# Changing a minibinder against a DNA repair methyltransferase

The target is methylated-DNA--[protein]-cysteine S-methyltransferase from Acidobacteriota: MAQIPWNQRVWRLVNRIPEGRVASYGQIARLLGEPRKARHVGYALAATPPGLIIPWQRVVNGQGRISFPEHSEKYRRQRGKLEDEGVEFSESGRINLRLFGWQPEG

The starting design is an 87-residue minibinder: HENFYSMDVEDIYQVLMGGYEDEEENETEEEVEEDIREIAEEMDTELLKRNEEVAKKMMKEAKDTNPYRYREAKIMLRVVREELRRR

Computed backbone of the complex, before any changes:
Amino acid sequence: MAQIPWNQRVWRLVNRIPEGRVASYGQIARLLGEPRKARHVGYALAATPPGLIIPWQRVVNGQGRISFPEHSEKYRRQRGKLEDEGVEFSESGRINLRLFGWQPEG
Amino acid sequence: HENFYSMDVEDIYQVLMGGYEDEEENETEEEVEEDIREIAEEMDTELLKRNEEVAKKMMKEAKDTNPYRYREAKIMLRVVREELRRR
């Protein structure tokens, strides 16, 4: 397969995360064969063009937390979308990645 | 076109901070710079301008608290500015 640019590889992989599951930035980087590039997954998400619809809400940090501040509209929007998909948050705002983490190996 | 993913400077900053939680500190400056140049080449001019402001914010926040992140933000700022001059 021809080498696909980093951002496109990230977007394609994120699009595979199933409804009701989440993946951390670090998990995405590891699945792409680049375990050192977790922070660069963030750059790719920030670079998503307006016409490309991907389930960005399914990406959280390695502690199972949404990256946006809890008082922000984007936090509420991301959390609402995940709750509509059946994802549960603890009282502290963490998602249990053992229960809701994406398991692509099947 | 817009749905709910229009990202301003603060949004981009928060997403990037989410990616640092497990970052390995043993990358060389050369490795960091190469990766950042690859990322910047994929950005359009408007996104480059936003990331210039993000890099400035990251540098200010990390200056006295996180030398690793400070170094990376300096590289991003330099690379983004170089790319903007080419455009």

The site centres on a target helix carrying R39, H40, G42, Y43 and A46. Target W56, F68 and P69 add nonpolar surface, while R36, K74, R77 and K81 add positive charge. All structures and outcomes here are computed predictions, untested by experiment. Changes are always in the binder, and the residues they touch are the target's.

## Y5K, D11T and E72Y

Binder Y5 rests on target W56, while D11 and E72 form salt bridges with K74 and R39. The variant is expected to be a far weaker binder. It cannot be placed reliably, perhaps because it loses two acids and adds a lysine against a positive surface.

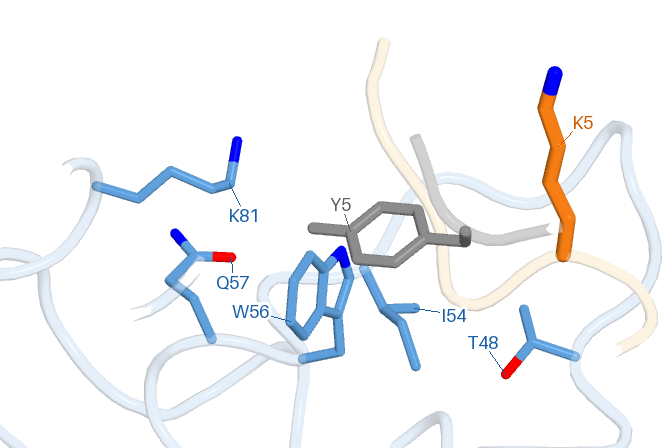
Y5K near target W56 and K81, with the old side chain gray, the new one orange and target residues blue. These views use one predicted model apiece and draw its polar contacts as dashes; the text follows the consensus of the predictions, so the two can differ.

## I12T, E21P and E42A

Binder I12 touches target A46, E21 grazes G26, and E42 hydrogen-bonds to N7. Performance in silico is about level, so the parent stays. T12 and A42 lose their contacts, but the shifted binder gains a salt bridge from D35 to target R39, which may compensate.

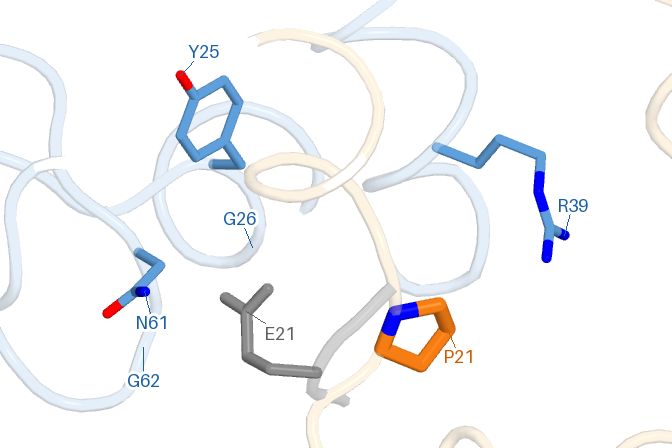
E21P near target G26 and R39.

## Q14N, V15I and D35A

In binder helix 1, Q14 lies against target F68 and P69, and V15 against G42 and F68. In helix 2, D35 meets target H40. This variant outperforms by a wide margin in silico and becomes the parent.

N14 and I15 keep the same partners in a shifted pose, while A35 makes little contact. Isoleucine may better fill the space over target G42, which has no side chain, but no change is tested alone.

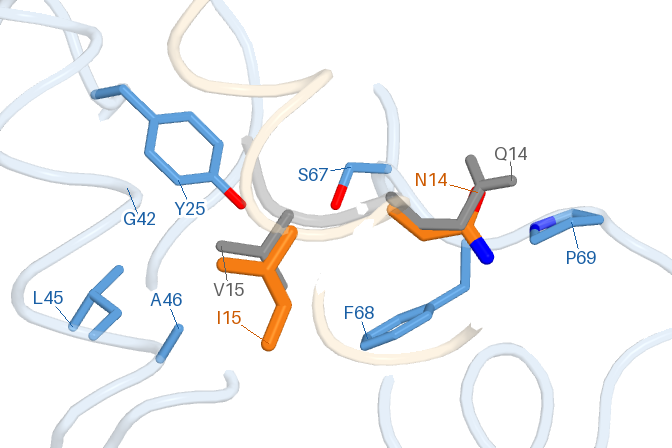
V15I and Q14N near target G42, F68 and P69.

## D11V, L16F and E21L

Binder D11 pairs with target K74, L16 covers G42 and Y43, and E21 hydrogen-bonds to N61. Much weaker binding is predicted. Both polar links disappear, and F16 makes only a backbone hydrogen bond to target R39. Lost charge and a bulky ring could each contribute.

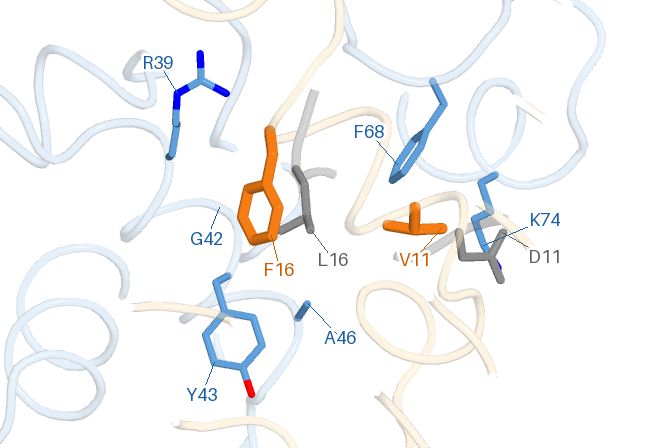
L16F and D11V near target R39, Y43 and K74.

## F4W, I15S and E31R

Binder F4 sits on target W56, I15 covers G42 and F68, and E31 pairs with R36. The variant underperforms heavily in silico. No dependable pose emerges; serine probably gives up nonpolar packing, and arginine may repel target R36.

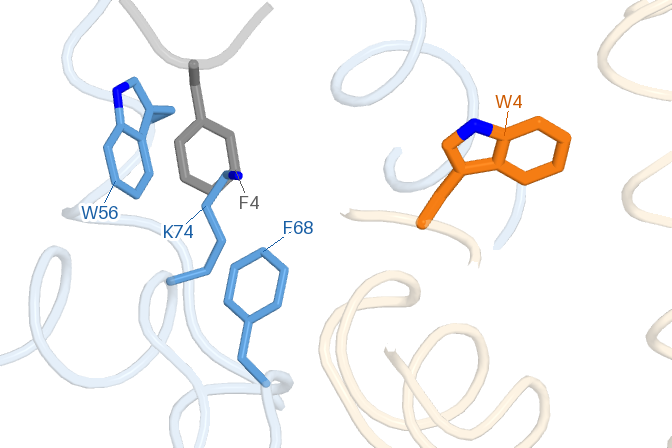
F4W, laid onto the parent's pose, near target W56, F68 and K74.

## E2Q, E27R and E31Q

All three binder glutamates form salt bridges: E2 with target R77, E27 with R36 and R39, and E31 with R36. A far weaker binder is expected. Its placement is uncertain, plausibly because it no longer complements these arginines.

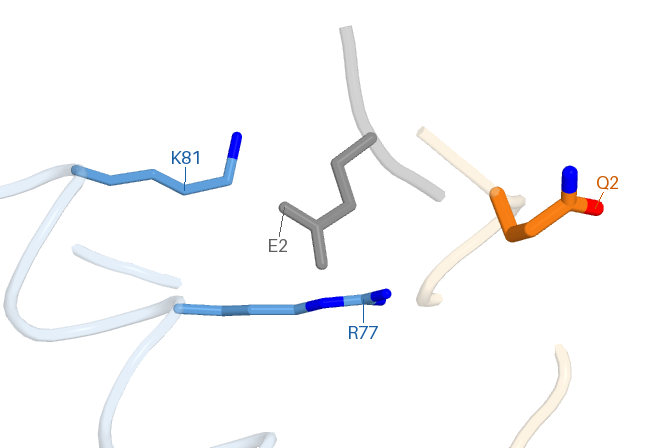
E2Q, laid onto the parent's pose, near target R77 and K81.

## E2L, N14M and A35S

Binder E2 pairs with target R77, N14 touches F68 and P69, and A35 brushes R39 and H40. The variant underperforms in silico. L2 still lies against target R77 but cannot pair with its charge, and M14 loses F68; either loss may matter.

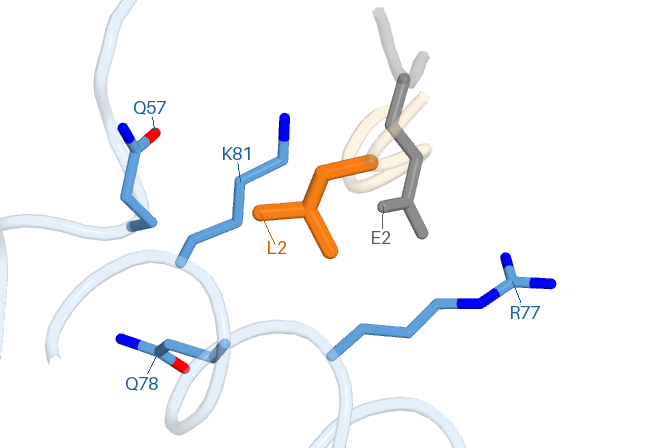
E2L near target R77 and K81.

## Y20Q, E42D and E72S

Binder loop residue Y20 contacts target R39 and Y43, E42 touches N7, and E72 pairs with R39. Predicted binding is much weaker. D42 reaches target Y43, but Q20 only skims R39 and S72 leaves it, suggesting a loosened hold on the central helix.

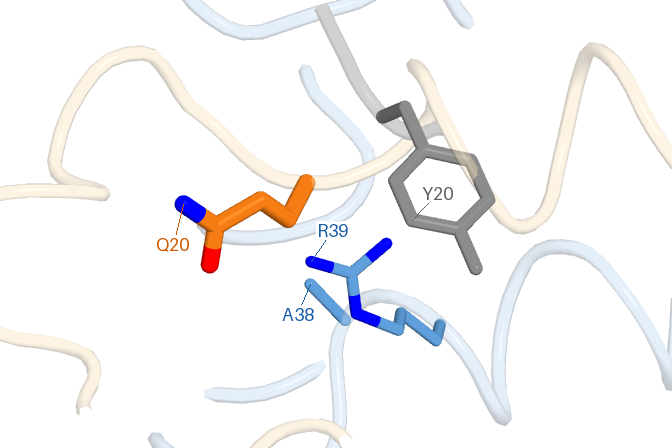
Y20Q near target A38 and R39, with the parent laid onto the new pose.

## S6N, M17L and N51M

Binder S6 and N51 lightly touch target K74 and Y43, respectively, and M17 has no lasting partner. The variant is expected to be a stronger binder and becomes the parent.

The new side chains make little contact themselves. The benefit may come from a shifted pose, in which binder I12 meets target Y43, while V32 and the backbone of L16 engage target R39.

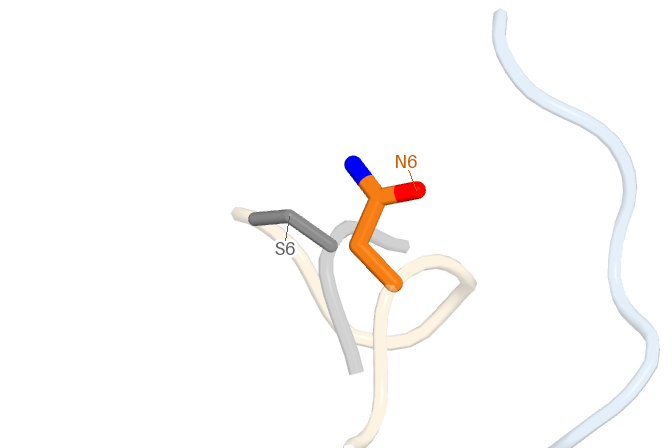
S6N, with no target residue close enough to draw.

## H1A, N14Y and I39E

Binder H1 grazes target I53, N14 touches P69, and I39 in helix 2 lies against R39, H40 and Y43. In silico, the variant falls far behind. Y14 gains target F68 and E39 hydrogen-bonds to H40, but the parent's new contacts through I12, L16 and V32 go. Partly burying a charge at position 39 may be costly.

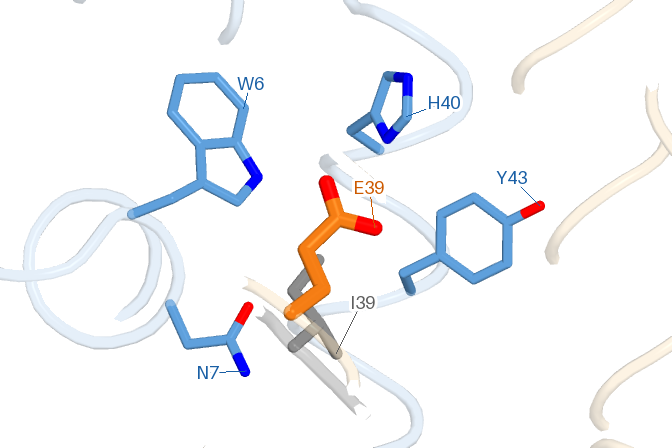
I39E near target W6, H40 and Y43, with the parent laid onto the new pose.

## E2Y, L17V and E23K

Binder E2 pairs with target R77, L17 brushes R39, and E23 skims the N61 loop. The prediction is a far weaker binder. Y2 reaches target W56 and K74, while V17 and K23 hold nothing steadily. Losing negative charge probably hurts at this basic site.

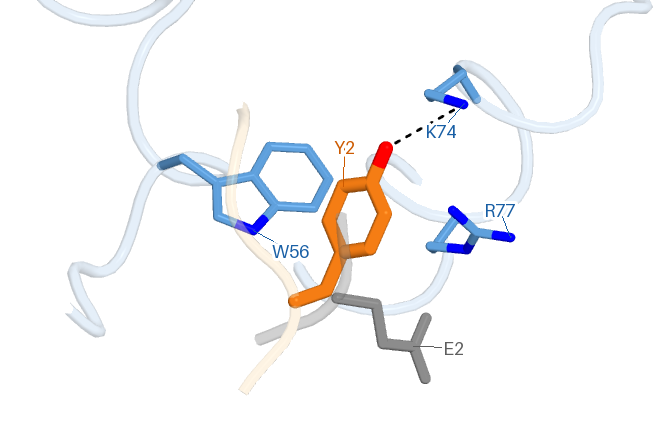
E2Y near target W56, K74 and R77.

## H1M, N3E and E23D

These binder loop residues make only glancing contacts: H1 with target I53, N3 with K74 and R77, and E23 with the N61 loop. The variant greatly underperforms in silico. E3 and D23 gain salt bridges to target R77 and R39, yet binder M7 loses F68 and I12 loses Y43. New charge pairs apparently do not offset the altered packing.

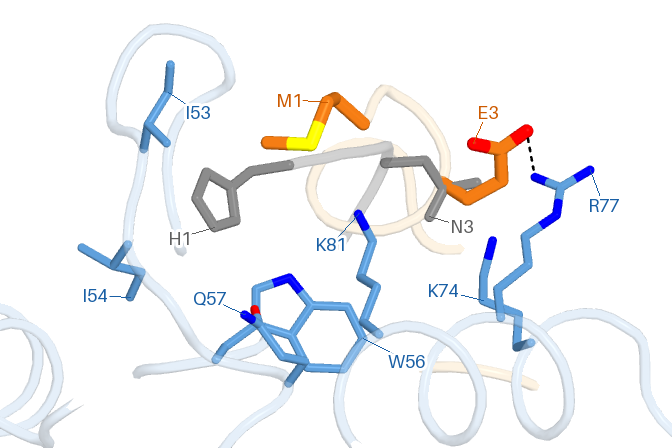
N3E and H1M near target I53, K74 and R77.

## H1N, M7F and E42Q

Binder M7 rests on target A46 and F68, while H1 grazes I53 and E42 grazes Y43. Modelled binding weakens sharply. F7 moves to target W56 and K74, and the parent's contacts from I12 to Y43 and V32 to R39 disappear. A rigid ring may not fit where flexible methionine does.

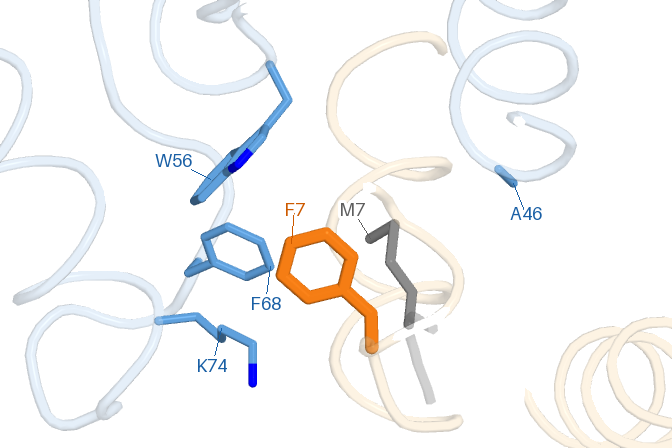
M7F near target A46, W56, F68 and K74.

## D11Q, L16F and E23H

Binder D11 pairs with target K74, L16 contacts R39 and Y43, and E23 skims the N61 loop. This is expected to be a much weaker binder. Q11 loses the salt bridge, and F16 hardly reaches target R39. Both variants containing L16F also remove D11, so the two effects cannot be separated.

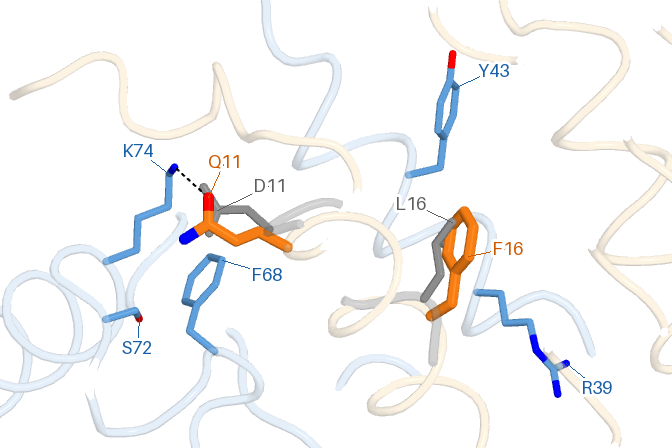
D11Q and L16F near target R39, Y43, F68 and K74.

## D11E, D22K and E34K

Binder D11 contacts target F68 and K74, D22 brushes Q63 and R94, and E34 has no stable partner. The variant underperforms severely in silico. E11 keeps the salt bridge to K74, and neither lysine makes steady contact. The added positive charge or the shifted pose may be responsible.

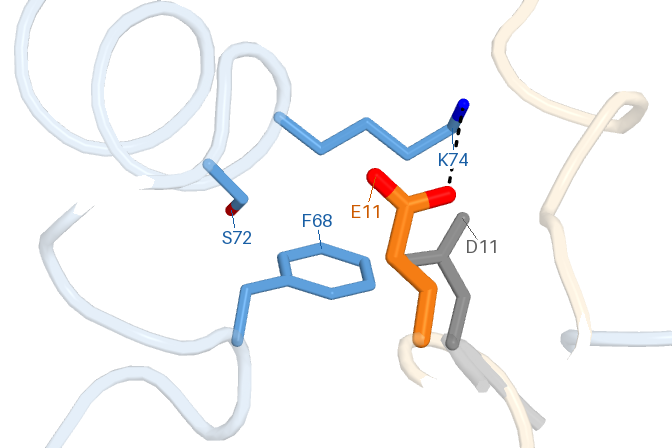
D11E near target F68, S72 and K74.

## N3L, F4L and D11S

Binder N3 grazes target K74 and R77, F4 sits on L45 and W56, and D11 pairs with K74. Weaker binding is expected. L3 gains target P50, but L4 keeps only W56 and S11 only F68. The missing salt bridge and aromatic ring are plausible causes.

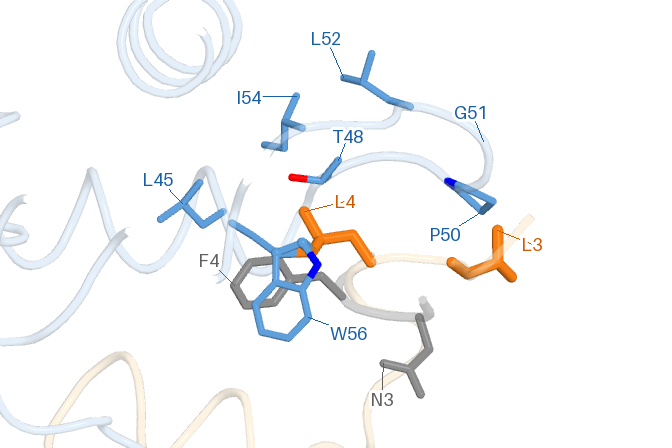
F4L and N3L near target L45, P50 and W56.

## N3I, L17M and E38P

Binder E38 hydrogen-bonds to target H40, while N3 lightly touches K74 and R77, and L17 brushes R39. The variant trails the parent in silico. I3 and M17 remain peripheral, whereas P38 loses the hydrogen bond and may distort helix 2.

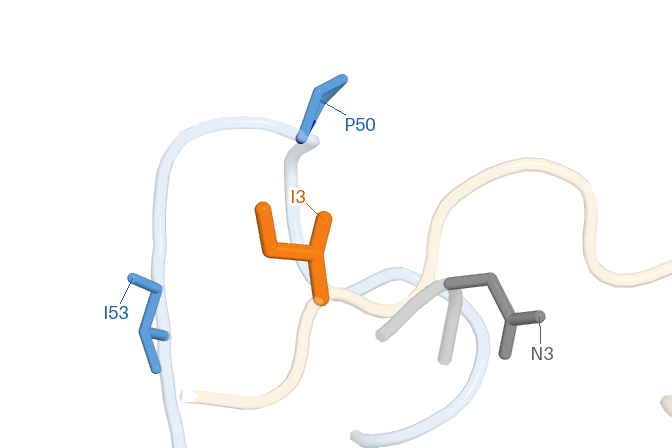
N3I near target P50 and I53, with the parent laid onto the new pose.

## I15V, E42N and E72R

Binder I15 covers target Y25, G42 and F68, E42 skims Y43, and E72 pairs with R39. Computed binding is far weaker. V15 no longer reaches target Y25, and R72 puts a positive charge beside R39. Reduced packing and repulsion may both contribute.

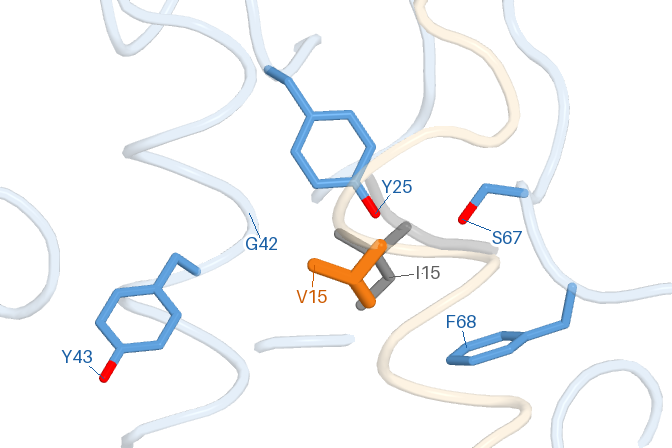
I15V near target Y25, G42 and F68.

## V9A, A35D and E72D

Binder V9 has no steady contact, A35 grazes target R39 and H40, and E72 pairs with R39. The variant outperforms in silico and becomes the parent.

A9 and D72 make no lasting contact, while D35 lies against target H40 and forms a salt bridge with R39, apparently taking over from E72. Both removing and restoring D35 accompany gains, so its value may depend on the pose and the other changes.

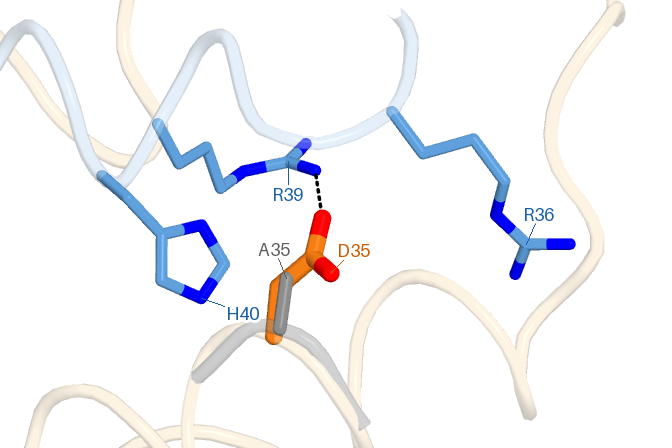
A35D near target R36, R39 and H40.

## The resulting design and what the target wants

The best design overall is this last variant: HENFYNMDAEDIYNILLGGYEDEEENETEEEVEEDIREIAEEMDTELLKRMEEVAKKMMKEAKDTNPYRYRDAKIMLRVVREELRRR

It carries S6N, V9A, Q14N, V15I, M17L, N51M and E72D. Its interface is modelled with confidence, and it is expected to be a far stronger binder than the start.

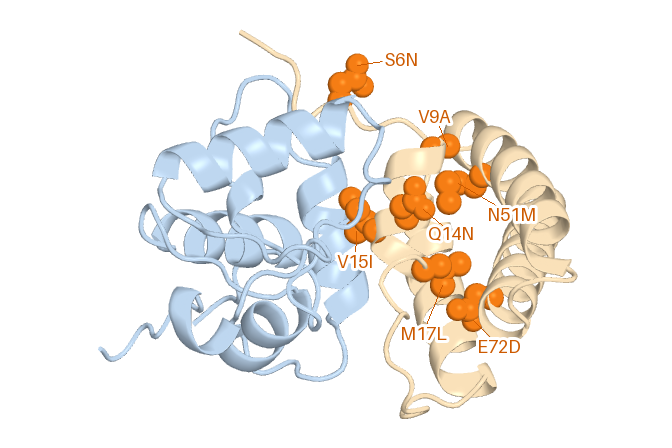
The final complex, with the target pale blue, the binder pale orange and side chains that differ from the start as orange spheres.

The predictions favor a nonpolar centre built from aliphatic side chains: binder I15 over target Y25, G42 and F68, M7 and I12 around A46, and L16, V32 and I39 along the R39 helix. Aromatic binder residues flank it, with F4 on target W56 and Y20 on R39.

Around that centre they favor acids: binder D11 facing target K74, E2 facing R77, E27 and D35 facing R39, and E38 hydrogen-bonding to H40. They disfavor turning acids into lysine or arginine, replacing D11, shrinking I15, placing rings at binder positions 7 or 16, and putting proline at 38 or a charge at 39. Because every variant combines several changes, each of these preferences remains an inference.